Scientist: An aspartate sits among aromatic side chains on a helix of our target, a bacterial DUF6876 domain-containing protein. The binder is a nanobody, numbered sequentially rather than by an antibody scheme.

Target: MEQKEQLTPTQILNSLHGFIGSEQFYRIYPNVIITEGVKFLCDQANCFWLIDCIYSYQTIKKVAVETFQVIDLTVDLANHTGLIVVTDGNEVELMRQELEFTDFPLSQIRLYYTDSTVLLPREY

Starting design: QVQLQESGGGLVQPGGSLRLSCAASGTTVSRNLMGWYRQAPGKERELVASILSDGEPNYAESVEGRFTISRDNVKNTLYLQMNSLKPEDTAMYYCRDITRGSWGQGTQVTVSS

Colleague: Every structure and outcome here is computed, not measured.

Scientist: The first trial puts valine in place of the binder's Thr28, tyrosine in place of Asn32 and serine in place of Arg100. Thr28 and Asn32 hydrogen-bond to target Glu100; Arg100 lies against target Phe101. How does the variant bind?

Colleague: Far more weakly than the start, by prediction, with no reliable pose. Lost hydrogen bonds may contribute, but the mutations can't be separated.

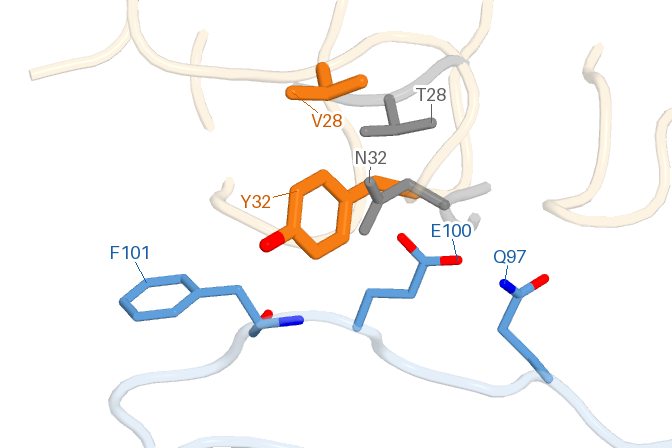
Binder Tyr32 and Val28 near target Glu100 and Phe101, with old side chains gray, new ones orange and target residues blue. Throughout, dashed lines are the polar contacts of just the one model drawn; a bond that most other predictions lack is treated as absent in the text.

Scientist: Does glutamine in place of Arg31, with glutamate in place of Thr99, improve affinity? The old residues touch target Glu100 and Leu99, respectively.

Colleague: No, predicted affinity is much poorer. Both still touch those partners, but several hydrogen bonds to Glu100 disappear. Adding negative charge near an acidic loop is plausibly unfavorable.

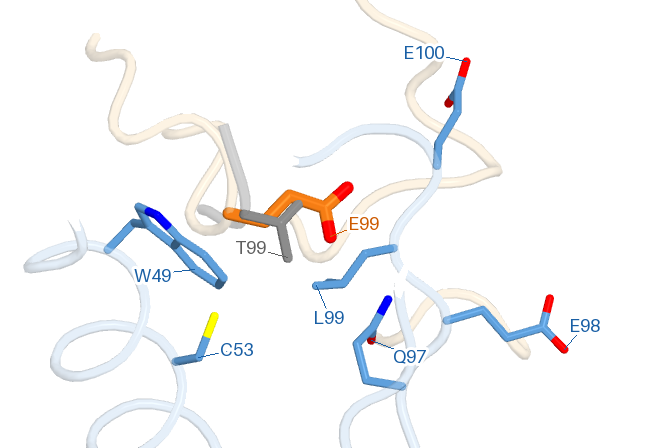
Binder Glu99 near target Leu99 and Glu100.

Scientist: Take arginine in place of both Thr28 and Leu52, and isoleucine in place of Leu33. Leu52 contacts target Ile60 and Met95; Leu33, target Cys53 and Gln97. A downgrade?

Colleague: Yes, a large predicted downgrade, without a convincing pose. Arginine may suit Leu52's hydrophobic surroundings poorly.

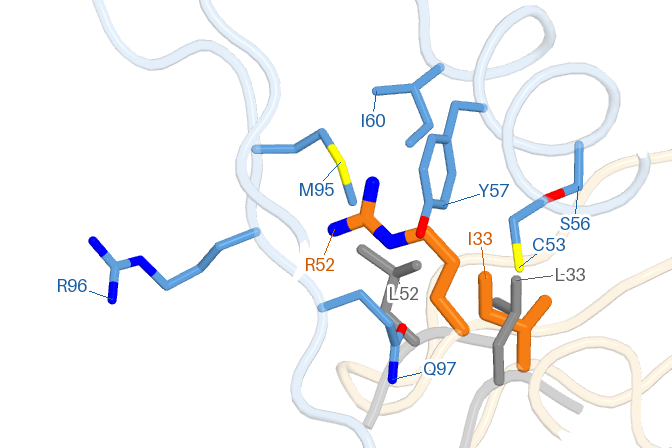
Binder Ile33 and Arg52 near target Cys53, Ile60 and Met95.

Scientist: Suppose I claim that tryptophan in place of Arg96, with methionine in place of Thr99, impairs recognition. Arg96, in CDR3, forms a salt bridge with target Asp52. True?

Colleague: True, predicted recognition suffers badly, and the pose is uncertain. Tryptophan cannot supply the charge pairing, a likely cost.

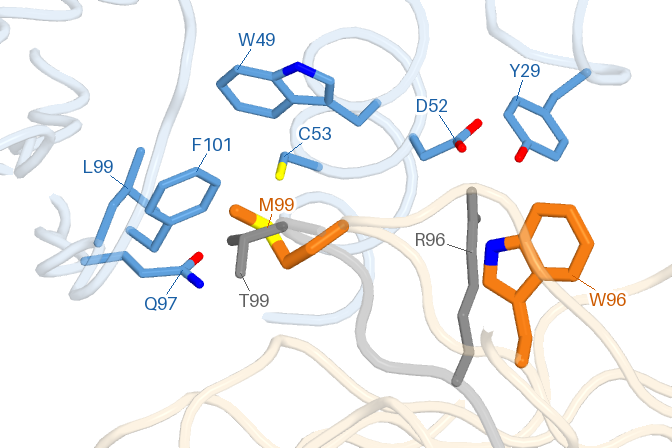
Binder Met99 and Trp96 near target Asp52 and Leu99.

Scientist: Classify binding with aspartate in place of Arg31, tyrosine in place of Leu52 and methionine in place of Tyr59, which grazes target Thr59.

Colleague: Sharply decreased in the prediction, with no dependable placement. Aspartate might repel target Glu100, or tyrosine might crowd Leu52's spot.

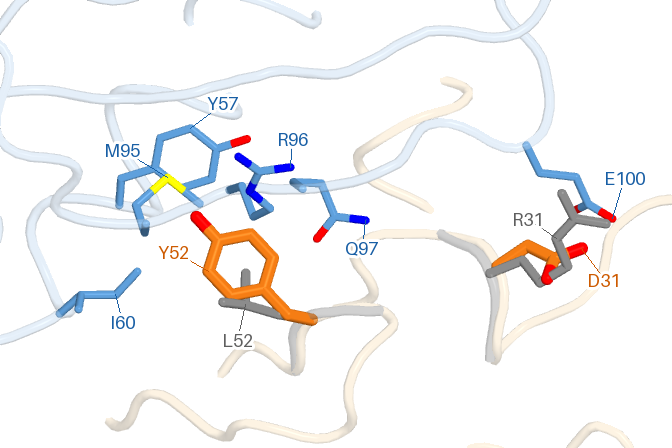
Binder Tyr52 and Asp31, laid onto the earlier pose, near target Ile60, Met95 and Glu100.

Scientist: Is the binder weaker with lysine in place of Arg31, histidine in place of Leu33 and threonine in place of Ile98? Ile98 rests on target Asp52 and Cys53.

Colleague: It's predicted to be stronger, and becomes the best design so far. His33, in CDR1, keeps leucine's contacts, reaches target Tyr57 and hydrogen-bonds to target Ser56 and Gln97, though binder Ser53 loses its bonds to Gln97. Thr98 retains isoleucine's partners. A ring that both packs and hydrogen-bonds probably suits this partly polar patch, but no mutation is isolated.

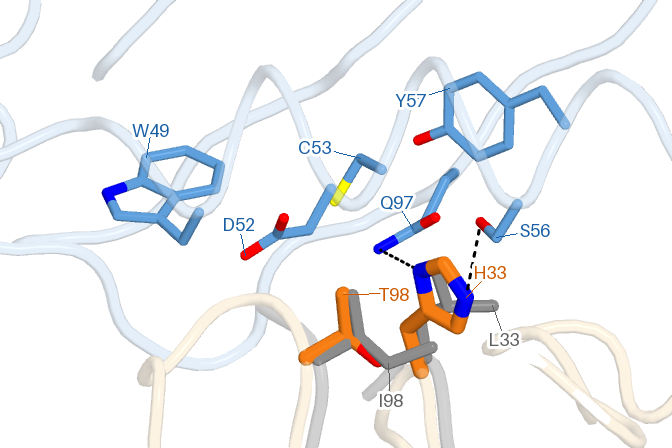
Binder His33 and Thr98 near target Asp52, Cys53, Ser56 and Gln97.

Scientist: From that design, how does it bind with arginine in place of Lys31, which touches target Glu100, asparagine in place of His33 and isoleucine in place of Thr98?

Colleague: Far more weakly, the prediction says, with no settled pose. Two mutations simply restore starting residues, so asparagine is suspect: it is polar but lacks the ring's packing surface.

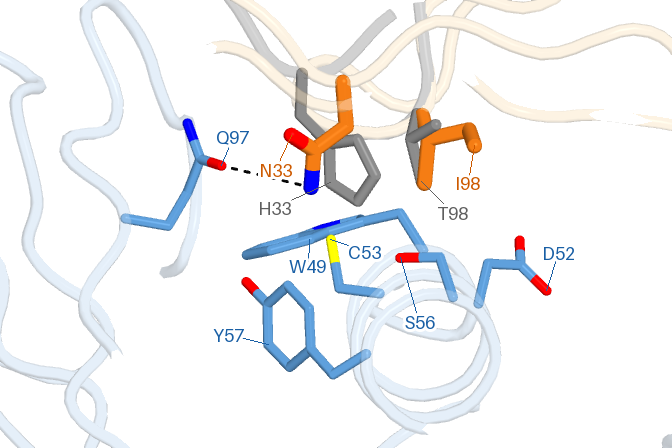
Binder Asn33 and Ile98 near target Cys53, Ser56 and Gln97.

Scientist: Does affinity improve with aspartate in place of Ser53, lysine in place of Tyr59 and tyrosine in place of Arg100? Ser53 hydrogen-bonds to target Glu98's backbone.

Colleague: No, computed affinity is much poorer. The other two keep similar contacts, but Asp53 sits close to Glu98, suggesting repulsion.

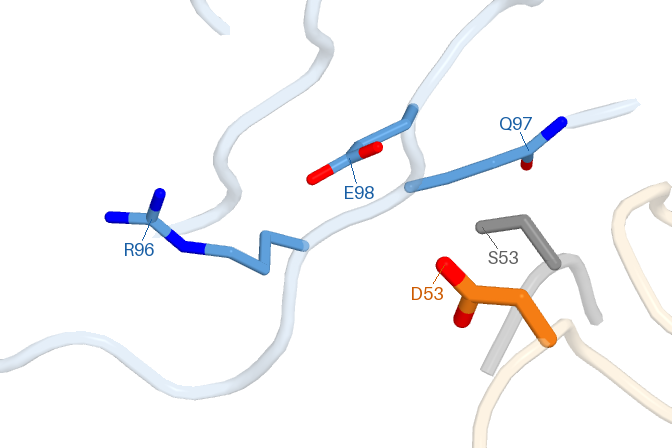
Binder Asp53 near target Gln97 and Glu98.

Scientist: Is serine in place of Thr28, with isoleucine in place of Thr98, a downgrade? Thr28 still hydrogen-bonds to target Glu100.

Colleague: Yes, a predicted downgrade. Ser28 loses that bond, and binder Thr99 leaves target Trp49, although binder Lys31 gains a salt bridge to Glu100. Ile98 touches the same residues as threonine, so contacts don't settle its role.

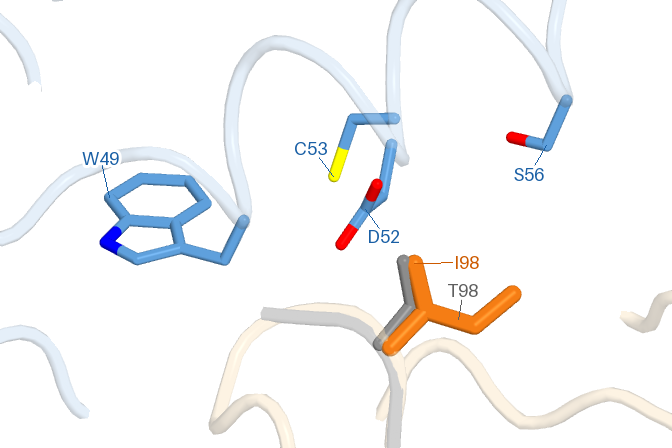
Binder Ile98 near target Asp52 and Cys53.

Scientist: Serine in place of Lys31, glutamine in place of Ser53 and aspartate in place of Tyr59 would impair recognition. True?

Colleague: Not true; predicted recognition stays about level, and the best design so far stands. Ser31 hydrogen-bonds to target Glu100 while binder Thr28 and Asn32 let go. Gln53 loses serine's bond, but binder Ser50 gains one to target Thr59. The changes may offset each other.

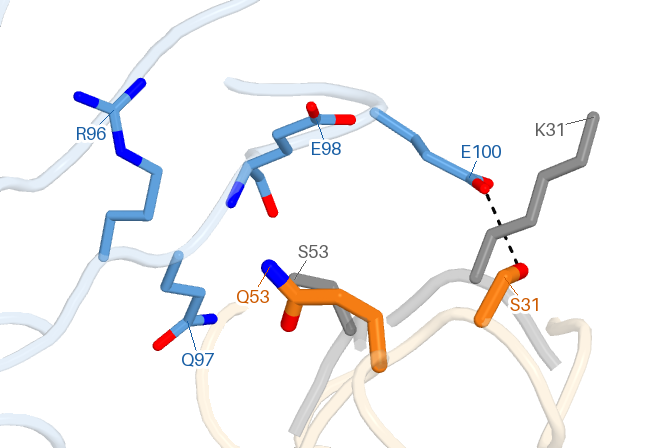
Binder Gln53 and Ser31 near target Gln97, Glu98 and Glu100.

Scientist: Classify glycine in place of Ser53, arginine in place of Thr98 and serine in place of Thr99, which touches target Trp49 and Leu99.

Colleague: Predicted binding is greatly decreased, with no trustworthy pose. Arginine may be too bulky against the helix, while the smaller residues give up contact surface.

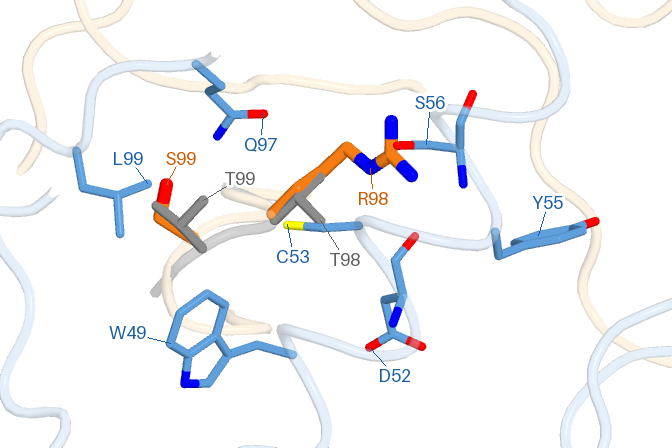
Binder Arg98 and Ser99, laid onto the earlier pose, near target Trp49, Asp52 and Cys53.

Scientist: Does isoleucine in place of Thr98, with glutamine in place of Arg100, weaken binding? Arg100 still lies against target Phe101.

Colleague: Yes, greatly, as modelled. Gln100 hardly reaches Phe101, binder His33 loses target Cys53 and its bond to Ser56, and binder Thr99 again leaves target Trp49. Isoleucine may unsettle its neighbors, though it never changes alone.

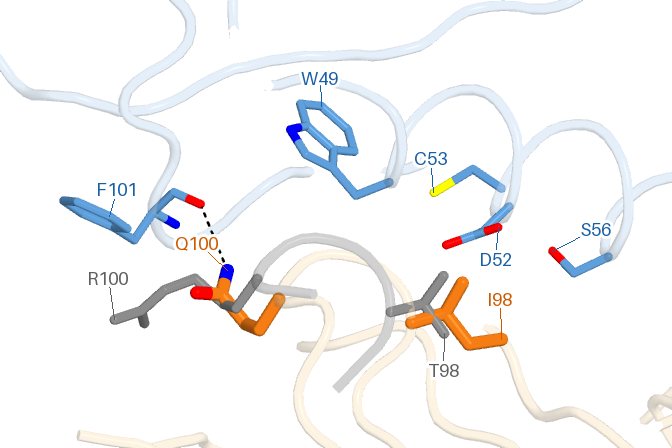
Binder Ile98 and Gln100 near target Cys53, Ser56 and Phe101.

Scientist: How does it bind with glycine in place of Lys31, lysine in place of Arg96 and valine in place of Thr99? They replace contacts with target Glu100, Asp52, and Trp49 plus Leu99, respectively.

Colleague: More tightly, by prediction, making this the best design so far. Lys96 keeps the salt bridge, and Val99 offers Trp49 a nonpolar surface, which may help. Binder Leu52 and Ser53 engage target Gln97, and binder Glu44 pairs with target Arg27. The hydrogen bonds from binder Thr28 and Asn32 to Glu100 vanish, so they appear dispensable.

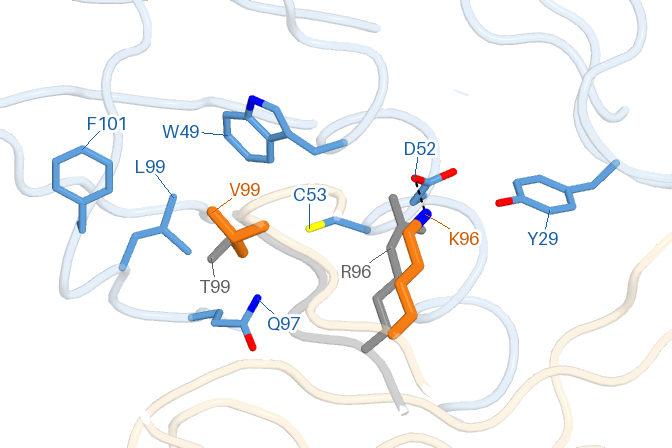
Binder Val99 and Lys96 near target Trp49 and Asp52.

Scientist: Does serine in place of Glu56, with arginine in place of Gly101, improve affinity further? Neither old residue makes steady target contact.

Colleague: Yes, predicted affinity is better, and both are carried forward. Arg101 lies against target Phe48 and Trp49 and adds a second salt bridge to Asp52. Its long, flat-ended cation suits aromatic rings beside an acid. Ser56 of the binder makes no steady contact, so arginine is the likelier cause, though untested alone.

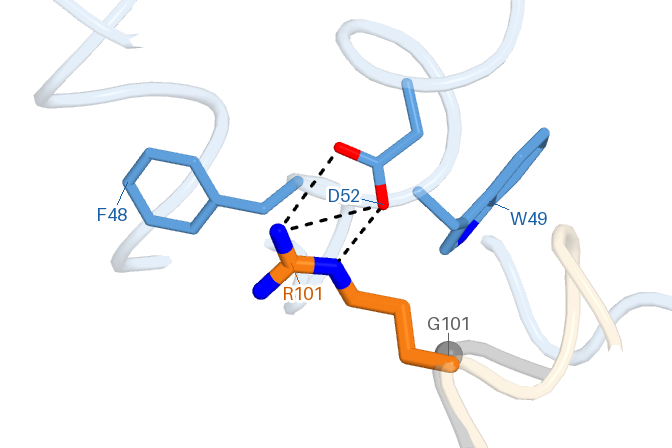
Binder Arg101 near target Phe48, Trp49 and Asp52.

Scientist: Take tryptophan in place of Asn32, glutamate in place of Arg100 and histidine in place of Arg101. Asn32 and Arg100 now only brush target Glu100 and Phe101. A downgrade?

Colleague: Yes, a large one in the prediction. His101 keeps the aromatic contacts but trades the salt bridge for a hydrogen bond. Trp32 finds no steady partner, and binder Leu52 and Ser53 lose contacts with target Gln97. Reduced positive charge probably hurts on this acidic surface.

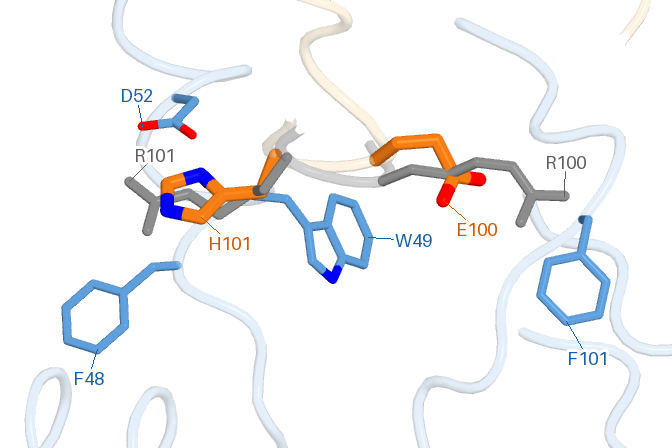
Binder His101 and Glu100 near target Trp49, Asp52 and Phe101.

Scientist: Serine in place of His33, methionine in place of Asn58 and asparagine in place of Tyr59 would impair recognition. Asn58 rests on target Thr59 and Ile60. True?

Colleague: True, severely, as computed, and no clear pose emerges. Serine is probably too short to span histidine's contacts, though the other mutations may contribute.

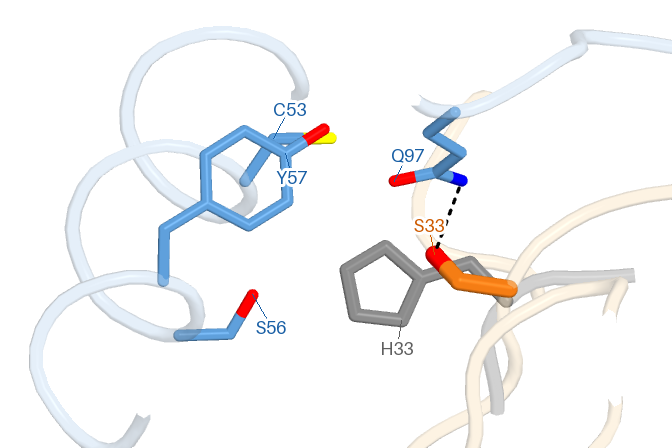
Binder Ser33 near target Cys53, Ser56 and Gln97.

Scientist: Classify leucine in place of His33, arginine in place of Lys96 and glycine in place of Arg101. The latter two old residues both pair with target Asp52.

Colleague: Predicted binding is decreased. Arg96 keeps its salt bridge, but Leu33 touches only target Cys53 and Gly101 makes no steady contact. Hydrogen bonds to target Glu100 return, apparently without compensating.

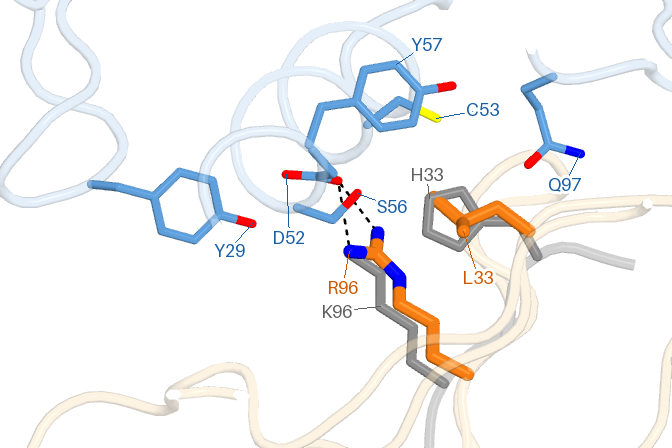
Binder Leu33 and Arg96 near target Asp52, Cys53 and Gln97.

Scientist: Which design is best overall?

Colleague: The one carrying Gly31, His33, Ser56, Lys96, Thr98, Val99 and Arg101. It is predicted to bind far better than the start, with a confidently modelled interface.

Final design: QVQLQESGGGLVQPGGSLRLSCAASGTTVSGNHMGWYRQAPGKERELVASILSDGSPNYAESVEGRFTISRDNVKNTLYLQMNSLKPEDTAMYYCKDTVRRSWGQGTQVTVSS

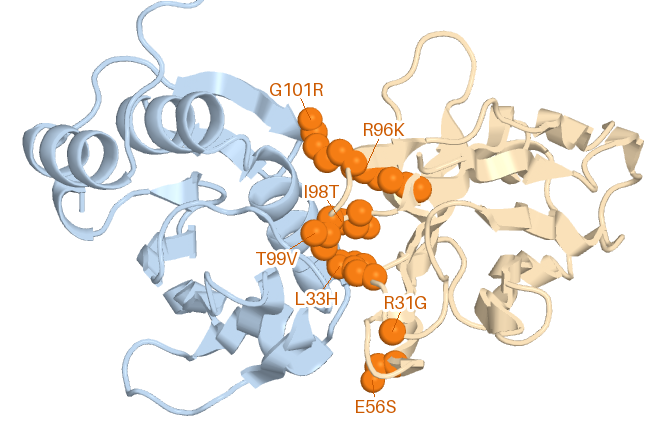
The whole final complex, target pale blue and binder pale orange, with side chains that differ from the start as orange spheres.

Scientist: What does this target want from a binder?

Colleague: The predictions favor positive side chains at binder positions 96 and 101 for target Asp52, with arginine at 101 also covering target Phe48 and Trp49. They favor histidine at 33 to pack and hydrogen-bond around target Cys53, Ser56 and Gln97, with compact threonine at 98 and nonpolar valine at 99 against the helix.

In CDR2, Leu52 and Ser53 hold target Gln97, and Asn58 meets target Thr59 and Ile60. Framework Tyr37 and Leu47 cover target Tyr55, while framework Glu64 pairs with target Lys61.

The predictions disfavor acidic residues near target Glu98 and Glu100, larger side chains at binder positions 52 and 98, and small polar ones at 33. Every variant replacing binder Arg100 also fares badly. Since mutations always come in groups, each preference remains an inference.